# Reshaping a nanobody against the flagellar protein FliJ

Target, FliJ from Planctomycetota: MSVLSPWLATLQHVREYRRDAALRSLAQSIQAATKIRDTADEVATTLSGLGKAQKASDHVRRLDTERLRQVCLERDRLQSILTDLRRQLIAAEKLVRQTQETAAAKHVEAEVLRRLQDRLDSTIRQAQRRQEEQTPAETFASLCNGRHPG

Starting nanobody, numbered sequentially along its chain: QVQLQESGGGLVQAGGSLRLSCAASGHTFRIKIVGWFRQAPGKEREFVGAINTRDGTTSYADSVKDRFTISRDNAKNTVYLEMNNLKPEDTAVYYCAARNFSGVDVSNQGYYVYWGQGTQVTVSS

Predicted starting complex, target first:
């Protein structure tokens, strides 16, 4: 085992930890954006239903001035909330893109090191296999004819 | 499409208790959050607490969290604010408010669509 092997294992653990932390941040940002989007959709649906109910009421009865004022206030408040939620969604979607970029970068960092470790392990195994093919454990009889084991 | 009516206000001695009710009528199945707010004379309206009507989750302003409890009775479409160990600084008009969405700040009064008329609570020393 080389002097570098425990050090490389430590570095790989650090990179995997950072990758996993970035993936958690990404998941949190997606969850936040989804919650805002779903809430905005709920408000938009309420606004649509309010308009349909008011049209039906207008056809079958006289409008009360005070009732109309209350419906207009309700509609205006819902629209203001929807506008604010849509503004928040733009910011939340920007954060998702930022956390996506970070997670991708941390994934590449961990993957590059994993592939280096695989190549190093493969090289060590090839060297060990060559020594075992020349090792006297199975060729002891031929080494007794020749000379020194390697 | 939703009407809210507070009741249960009145005069109480310091250290006493009072329970306010917020009765909802109309399209009550749409209500997801009910919040309580209060406004003392000459002050801005402030958040007291809120309840999610579907899962019962509550939150409270720091000034009241050990003394006030919000509960619900879905069968009666009513939310309660139980106020204990009342202080003179709790004197205010108390409003209930409601909205049909969750997932964003419950303490921001601008996110509440439906409002009651308010009920006066006066705490005397």
């Amino acid at each position: 085992m080389s002097v570098l092997s425990p050090w490389l294992a430590t570095l790989q653990h650090v990179r995997e930890y950072r990758r996993d932390a970035a993936l958690r941040s990404l998941a949190q940002s997606i969850q936040a954006a989804t919650k805002i989007r779903d809430t905005a959709d709920e408000v938009a649906t309420t606004l649509s239903g309010l308009g349909k109910a008011q049209k039906a009421s207008d056809h079958v009865r006289r409008l009360d001035t005070e009732r109309l004022r209350q419906v207009c206030l309700e509609r205006d408040r819902l629209q203001s909330i929807l506008t604010d939620l849509r503004r928040q969604l733009i910011a939340a979607e920007k954060l998702v893109r930022q956390t996506q970029e970070t997670a991708a970068a941390k994934h590449v960092e961990a993957e590059v090191l994993r592939r280096l470790q695989d190549r190093l392990d493969s090289t060590i195994r090839q060297a060990q296999r060559r020594q075992e093919e020349q090792t006297p454990a199975e060729t002891f009889a031929s080494l007794c004819n020749g000379r020194h084991p390697g | 499409q939703v009407q809210l009516q507070e009741s249960g206000g009145g005069l109480v001695q310091a250290g006493g208790s009072l329970r306010l009710s917020c009765a909802a009528s109309g399209h009550t199945f749409r209500i997801k959050i009910v919040g309580w707010f209060r406004q003392a004379p000459g002050k801005e309206r402030e958040f007291v607490g809120a309840i999610n009507t579907r899962d019962g989750t509550t939150s409270y302003a720091d000034s009241v969290k050990d003394r006030f409890t919000i509960s619900r009775d879905n069968a009666k479409n009513t939310v309660y604010l139980e106020m204990n160990n009342l202080k003179p600084e709790d004197t205010a008009v108390y409003y209930c408010a409601a909205r049909n969405f969750s997932g964003v700040d419950v303490s921001n009064q601008g996110y509440y669509v439906y409002w009651g008329q308010g009920t006066q609570v006066t705490v005397s020393s």

All structures here were computed rather than measured, and the effect of each edit was inferred from how a structure prediction model rated the interface.

## CDR3 against the target's helices

The starting nanobody served as the reference for the first variant, which changed Asn100 to Thr and Phe101 to Asp in the CDR3 loop. Asn100 had hydrogen-bonded to the target's Thr46, while Phe101 lay against its Thr39, Val43 and Ile81. The variant underperformed badly in silico, and the model could not place it reliably. A carboxylate is costly to bury on a largely nonpolar patch, which makes Asp101 a suspect, though the edits were not separated.

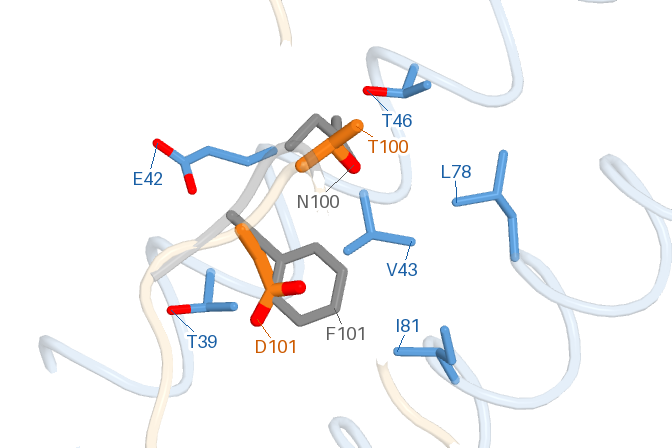
Asn100 to Thr and Phe101 to Asp, laid onto the reference pose near the target's Thr39, Val43, Thr46 and Ile81, with old side chains gray, new ones orange and target residues blue. In every panel, a dashed line is a polar contact in that particular model; some don't hold up in repeat predictions, and the text doesn't count them.

Further along the loop, Tyr111 was changed to Ser. The tyrosine had rested on the target's Ile81 and Asp84 and hydrogen-bonded to Asp84 and Gln88. This edit was predicted to be strongly deleterious, and no dependable binding mode emerged. Serine keeps a hydroxyl, but probably could neither reach those polar partners nor cover Ile81.

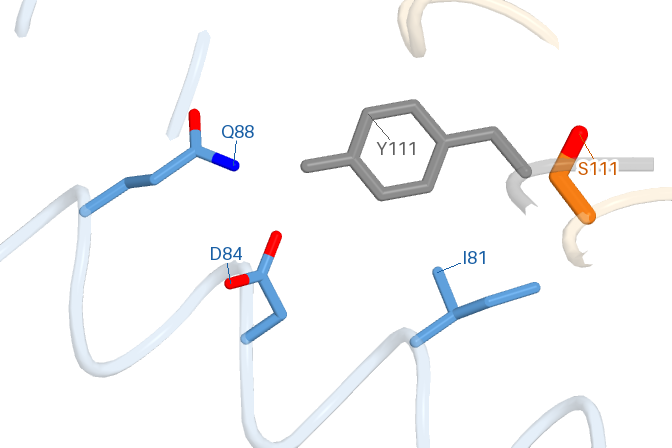
Tyr111 to Ser, with the target's Ile81, Asp84 and Gln88.

Tyr111 to Trp put a larger ring against the same target residues. It came out behind in the prediction, though less severely, and its placement was also uncertain. Tryptophan offers aromatic surface but lacks the hydroxyl, so the two substitutions together suggest that this site suited both the shape and the polar tip of tyrosine.

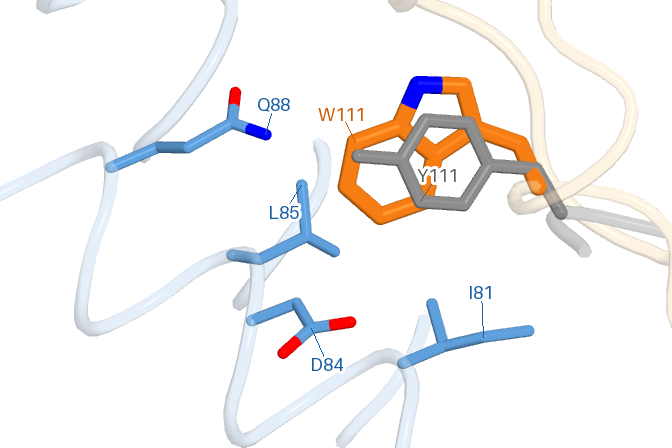
Tyr111 to Trp, with the target's Ile81, Asp84, Leu85 and Gln88.

Asn100 to Phe and Phe101 to Leu came next, replacing the hydrogen-bond partner of the target's Thr46 and the ring over its Thr39, Val43 and Ile81. The modelled interaction got much weaker, with no trustworthy arrangement of the chains. Nonpolar character alone was evidently insufficient. Leucine may have filled the patch poorly, or Phe100 may have crowded the loop.

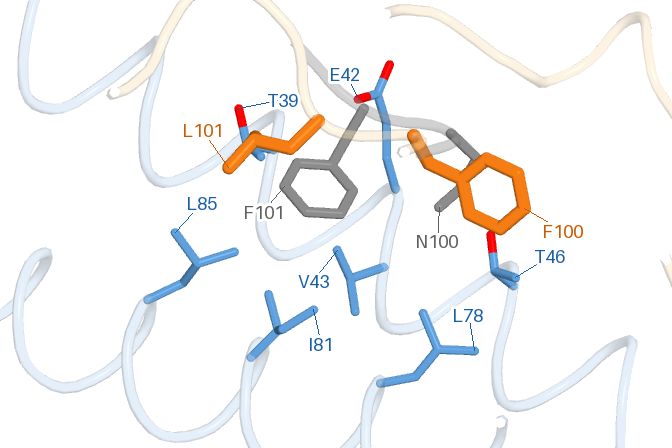
Asn100 to Phe and Phe101 to Leu, laid onto the reference pose near the target's Thr39, Val43, Thr46 and Ile81.

## The loop near the target's Thr39 and Glu74

Another variant combined Ser102 to Asp with Val104 to Ile. The backbone of Ser102 had hydrogen-bonded to the target's Thr39, and Val104 had touched its Leu85. The pair outperformed the starting design in silico and became the reference.

Ile104 kept Leu85, also reached the target's Lys35, Ile36 and Thr39, and made a backbone hydrogen bond to Thr39. The backbone of Asp102 bonded to the target's Glu42 instead. Elsewhere, Phe101 gained the target's Leu78, Tyr111 gained Leu85 and Asp105 bonded to Gln88, while Asn100 lost its bond to Thr46 and Val113 left Leu78. Isoleucine's broader nonpolar contact is a plausible explanation, but neither edit was tested alone.

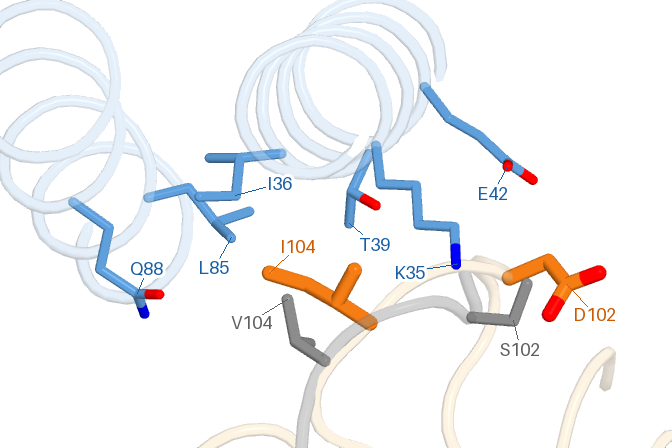
Val104 to Ile and Ser102 to Asp, with the target's Lys35, Ile36, Thr39, Glu42 and Leu85.

On this background, Gly103 was changed to Ser and Val113 to Glu. Gly103 had only grazed the target's Thr39, whereas Val113 sat against its Glu74 and made a backbone hydrogen bond to Arg77. The edits were predicted to destabilize the complex greatly, and the model settled on no clear pose. Glu113 could have been repelled by Glu74, and Ser103 could have restricted the loop.

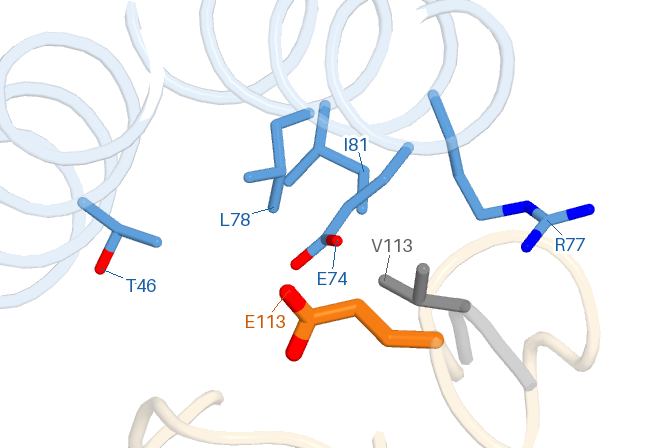
Val113 to Glu, with the target's Glu74, Arg77, Leu78 and Ile81.

Gly103 to Glu was then made alone, at the same marginal contact with the target's Thr39. It fell far behind in the prediction. The glutamate merely brushed the target's Lys35, but its neighbours lost contacts: Phe101 with Leu78, the Ile104 backbone with Thr39, and Asp105 with Gln88. Glycine permits backbone angles that other residues resist, so it probably mattered by shaping the loop.

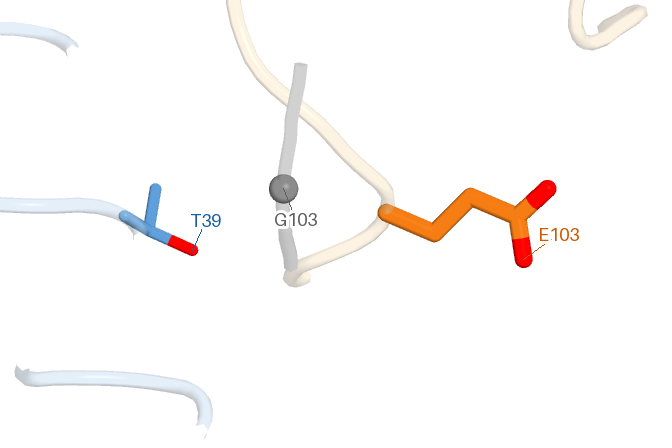
Gly103 to Glu, with the target's Thr39.

Val113 to Leu lengthened the side chain that lay against the target's Glu74, at a position whose backbone bonded to Arg77. The modelled interaction got stronger, and Leu113 was carried forward. It touched both Glu74 and the target's Leu78, and the backbone bond to Arg77 now came from Gly110. Leucine's extra reach probably let it cover nonpolar surface that valine had left exposed.

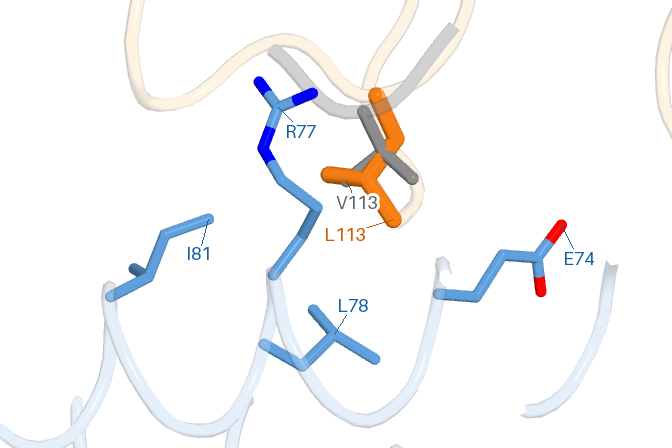
Val113 to Leu, with the target's Glu74, Arg77, Leu78 and Ile81.

## Aromatic residues and the loop backbone

Phe101 to Tyr was paired with Tyr112 to Asp. By now Phe101 nestled among the target's Thr39, Glu42, Val43, Leu78 and Ile81, while Tyr112 made only glancing contact with its Arg77. This variant underperformed the reference by a wide margin in silico and could not be docked with confidence. The added hydroxyl may have been buried without a partner, or the Tyr112 ring may have supported the loop itself.

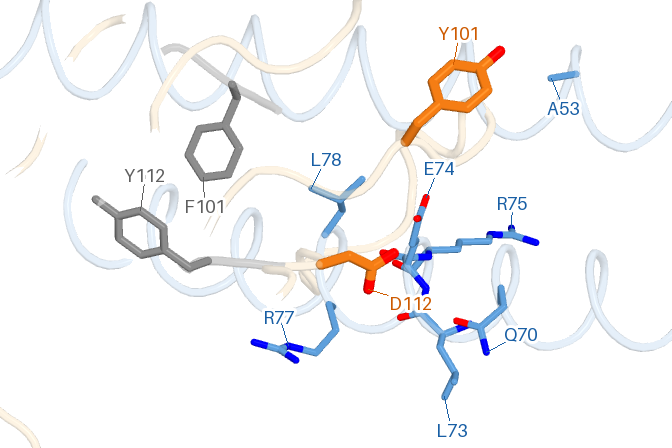
Phe101 to Tyr and Tyr112 to Asp, laid onto the reference pose, with target residues including Gln70, Leu73, Glu74, Arg77 and Leu78.

Ile104 to Pro replaced the residue that spanned the target's Lys35, Ile36, Thr39 and Leu85. The prediction was strongly deleterious. Proline still met Lys35 and Thr39, but lost Ile36, Leu85 and the backbone hydrogen bond to Thr39. Its compact ring probably lacked the reach, and its constrained backbone, which has no amide hydrogen, may have prevented that bond.

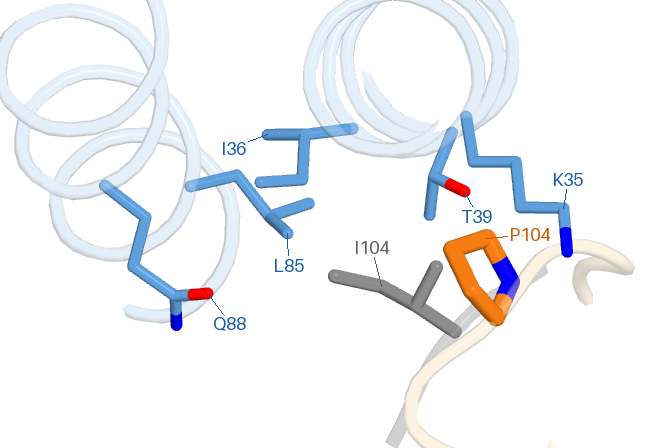
Ile104 to Pro, with the target's Lys35, Ile36, Thr39 and Leu85.

Gly103 to Pro came together with Gln109 to Glu. The glycine had skimmed the target's Thr39, and Gln109 had no persistent partner on the target. The modelled interaction became far weaker. Neither new residue engaged the target steadily. Leu113 gained the target's Arg77, but hydrogen bonds from Ile104 to Thr39, Asp105 to Gln88 and Gly110 to Arg77 disappeared, and Asp102 sat close to the like charge of Glu42. The resemblance to the Glu103 variant suggests a distorted loop, although Glu109 may have contributed.

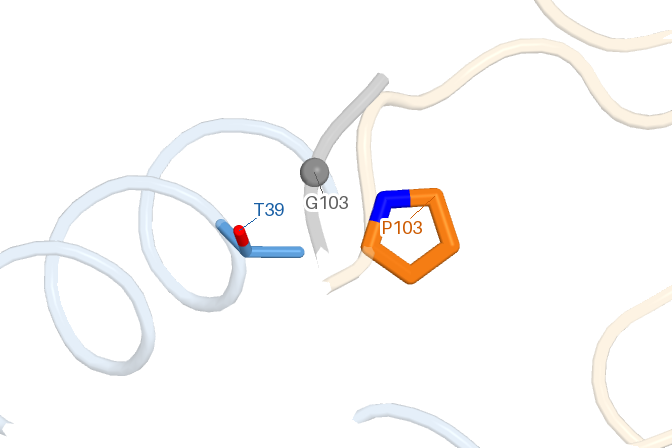
Gly103 to Pro, with the target's Thr39.

## Around the target's Glu42, Thr46 and Arg77

The following variant changed Asn100 to Pro and returned Asp102 to Ser. Asn100 had been only loosely in touch with the target's Thr46 and Leu78, and Asp102 had bonded to Glu42 through its backbone. The pair was predicted to stabilize the complex and became the reference.

Pro100 rested against Thr46, and Ser102 kept the backbone bond to Glu42 while adding a side-chain one. Arg30 in CDR1 formed a salt bridge with the target's Glu74, and Leu113 reached Arg77. A hydroxyl is a more natural partner for glutamate than another carboxylate, and proline may have stiffened the loop in a useful shape. Either could account for the gain.

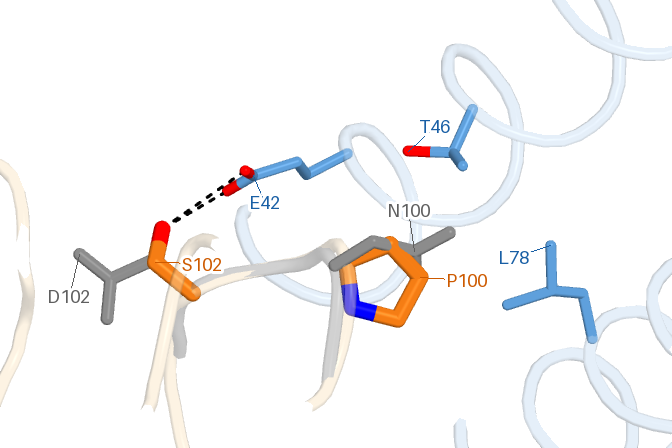
Asn100 to Pro and Asp102 to Ser, with the target's Glu42, Thr46 and Leu78.

Arg54 to Lys, in CDR2, was combined with Gly110 to Asp. Arg54 had lightly contacted the target's Glu42, and the Gly110 backbone had bonded to Arg77. The result was predicted to be about neutral, so the reference stayed. Lys54 had no stable target contact, while Asp110 kept the backbone bond without forming a salt bridge. Presumably little changed because one contact was marginal and the other needed no particular side chain.

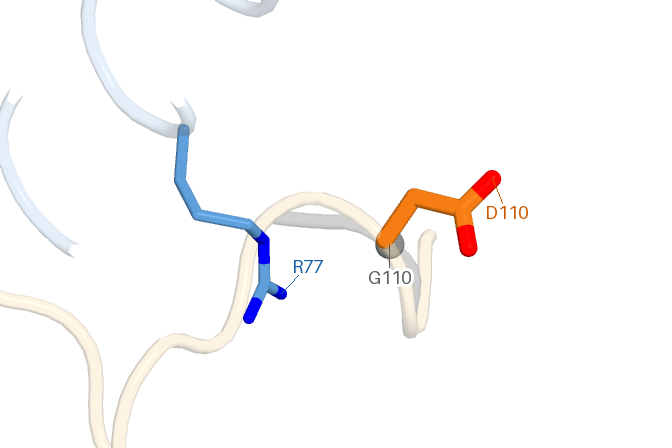
Gly110 to Asp, with the target's Arg77.

## The surface between the target's helices

Phe101 to Asn was a single edit to the ring lying among the target's Thr39, Glu42, Val43, Leu78 and Ile81. It came out far behind in the prediction, leaving the nanobody's position unresolved. With no accompanying edit, the loss belonged to position 101. A small polar amide probably could not replace the broad nonpolar face of phenylalanine.

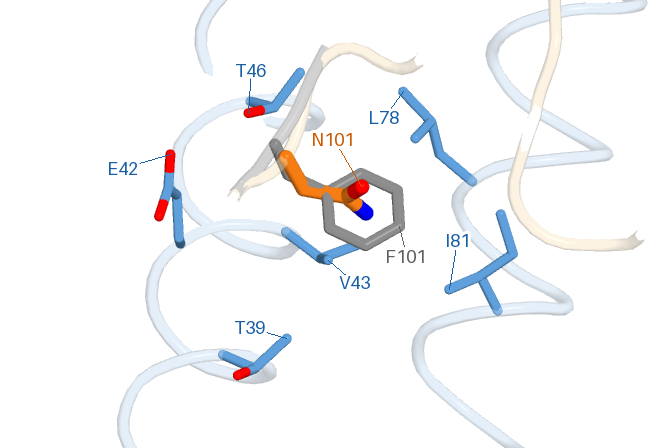
Phe101 to Asn, laid onto the reference pose near the target's Thr39, Glu42, Val43, Leu78 and Ile81.

Pro100 to Ser and Ile104 to Phe altered the contact with the target's Thr46 and those with its Lys35, Ile36, Thr39 and Leu85. The variant underperformed in silico. Ser100 made only faint contacts, and Phe104 retained Ile36, Thr39 and the backbone bond but missed Lys35 and Leu85. Asp105 also lost its bond to the target's Gln88, and Tyr114 no longer lay against Glu74. A flat ring may have fitted less well than branched isoleucine, or the loop may have loosened without proline.

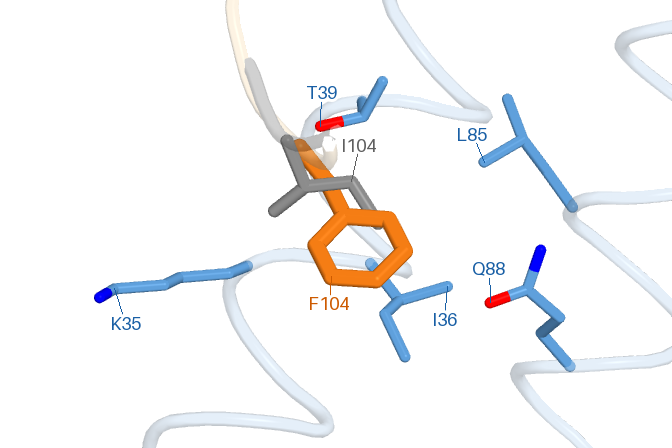
Ile104 to Phe, with the target's Lys35, Ile36, Thr39 and Leu85.

Phe101 to Ser was made with Tyr114 to Trp. Phe101 had covered the patch around the target's Val43, Leu78 and Ile81, and Tyr114 had both leaned on and hydrogen-bonded to its Glu74. The combination was predicted to be severely deleterious and gave no credible placement. Given the Asn101 result, losing the phenyl ring could explain this, so the effect of Trp114 remained unknown.

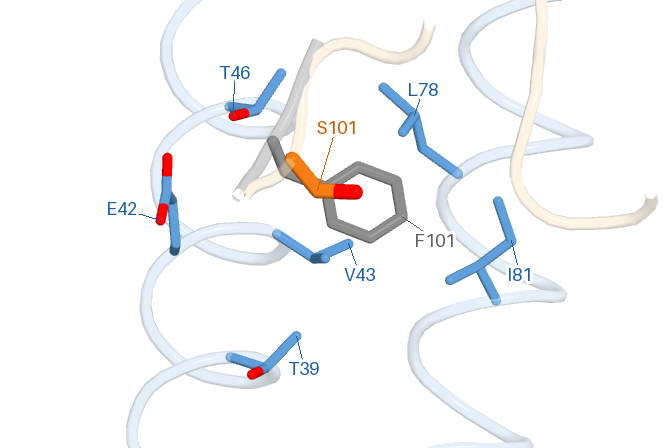
Phe101 to Ser, laid onto the reference pose near the target's Thr39, Val43, Leu78 and Ile81.

## What FliJ wants from a binder

The best design carried Asn100 to Pro, Val104 to Ile and Val113 to Leu, with Ser102 restored. It far outperformed the start in silico, although its predicted interface was only moderately confident.

Its sequence: QVQLQESGGGLVQAGGSLRLSCAASGHTFRIKIVGWFRQAPGKEREFVGAINTRDGTTSYADSVKDRFTISRDNAKNTVYLEMNNLKPEDTAVYYCAARPFSGIDVSNQGYYLYWGQGTQVTVSS

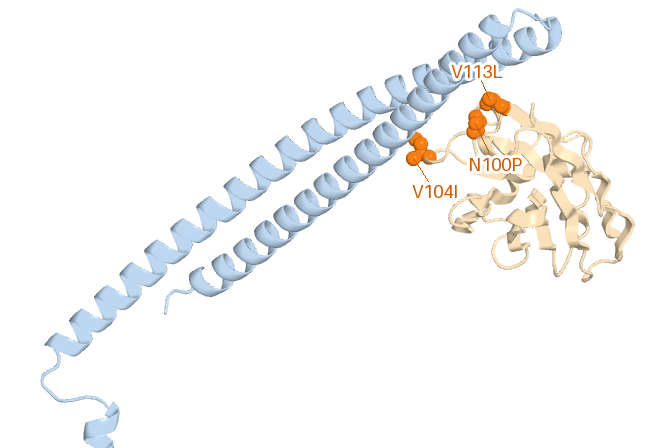
The final complex, with FliJ pale blue, the nanobody pale orange and side chains that differ from the start as orange spheres.

The predictions favor a CDR3 that covers the nonpolar surface of the target's helices with closely fitted side chains. That means phenylalanine at 101 over the target's Val43, Leu78 and Ile81, isoleucine at 104 reaching Ile36 and Leu85, and leucine at 113 beside Leu78. Tyrosine at 111 combines cover for Ile81 and Leu85 with hydrogen bonds to Asp84 and Gln88. Glycine is preferred at 103, and Pro100 with Ser102 is supported as a pair.

Around this core, the models place hydrogen-bonding or positive groups by the target's acids: Ser102 and Lys32 at Glu42, and Tyr114 and Arg30 at Glu74. Binder positions 54 and 110 appear more tolerant. The predictions argue against small polar residues at 101, serine or tryptophan at 111, replacing Gly103, and proline at 104. Less directly, they also discourage acidic side chains beside the target's Glu42 or Glu74.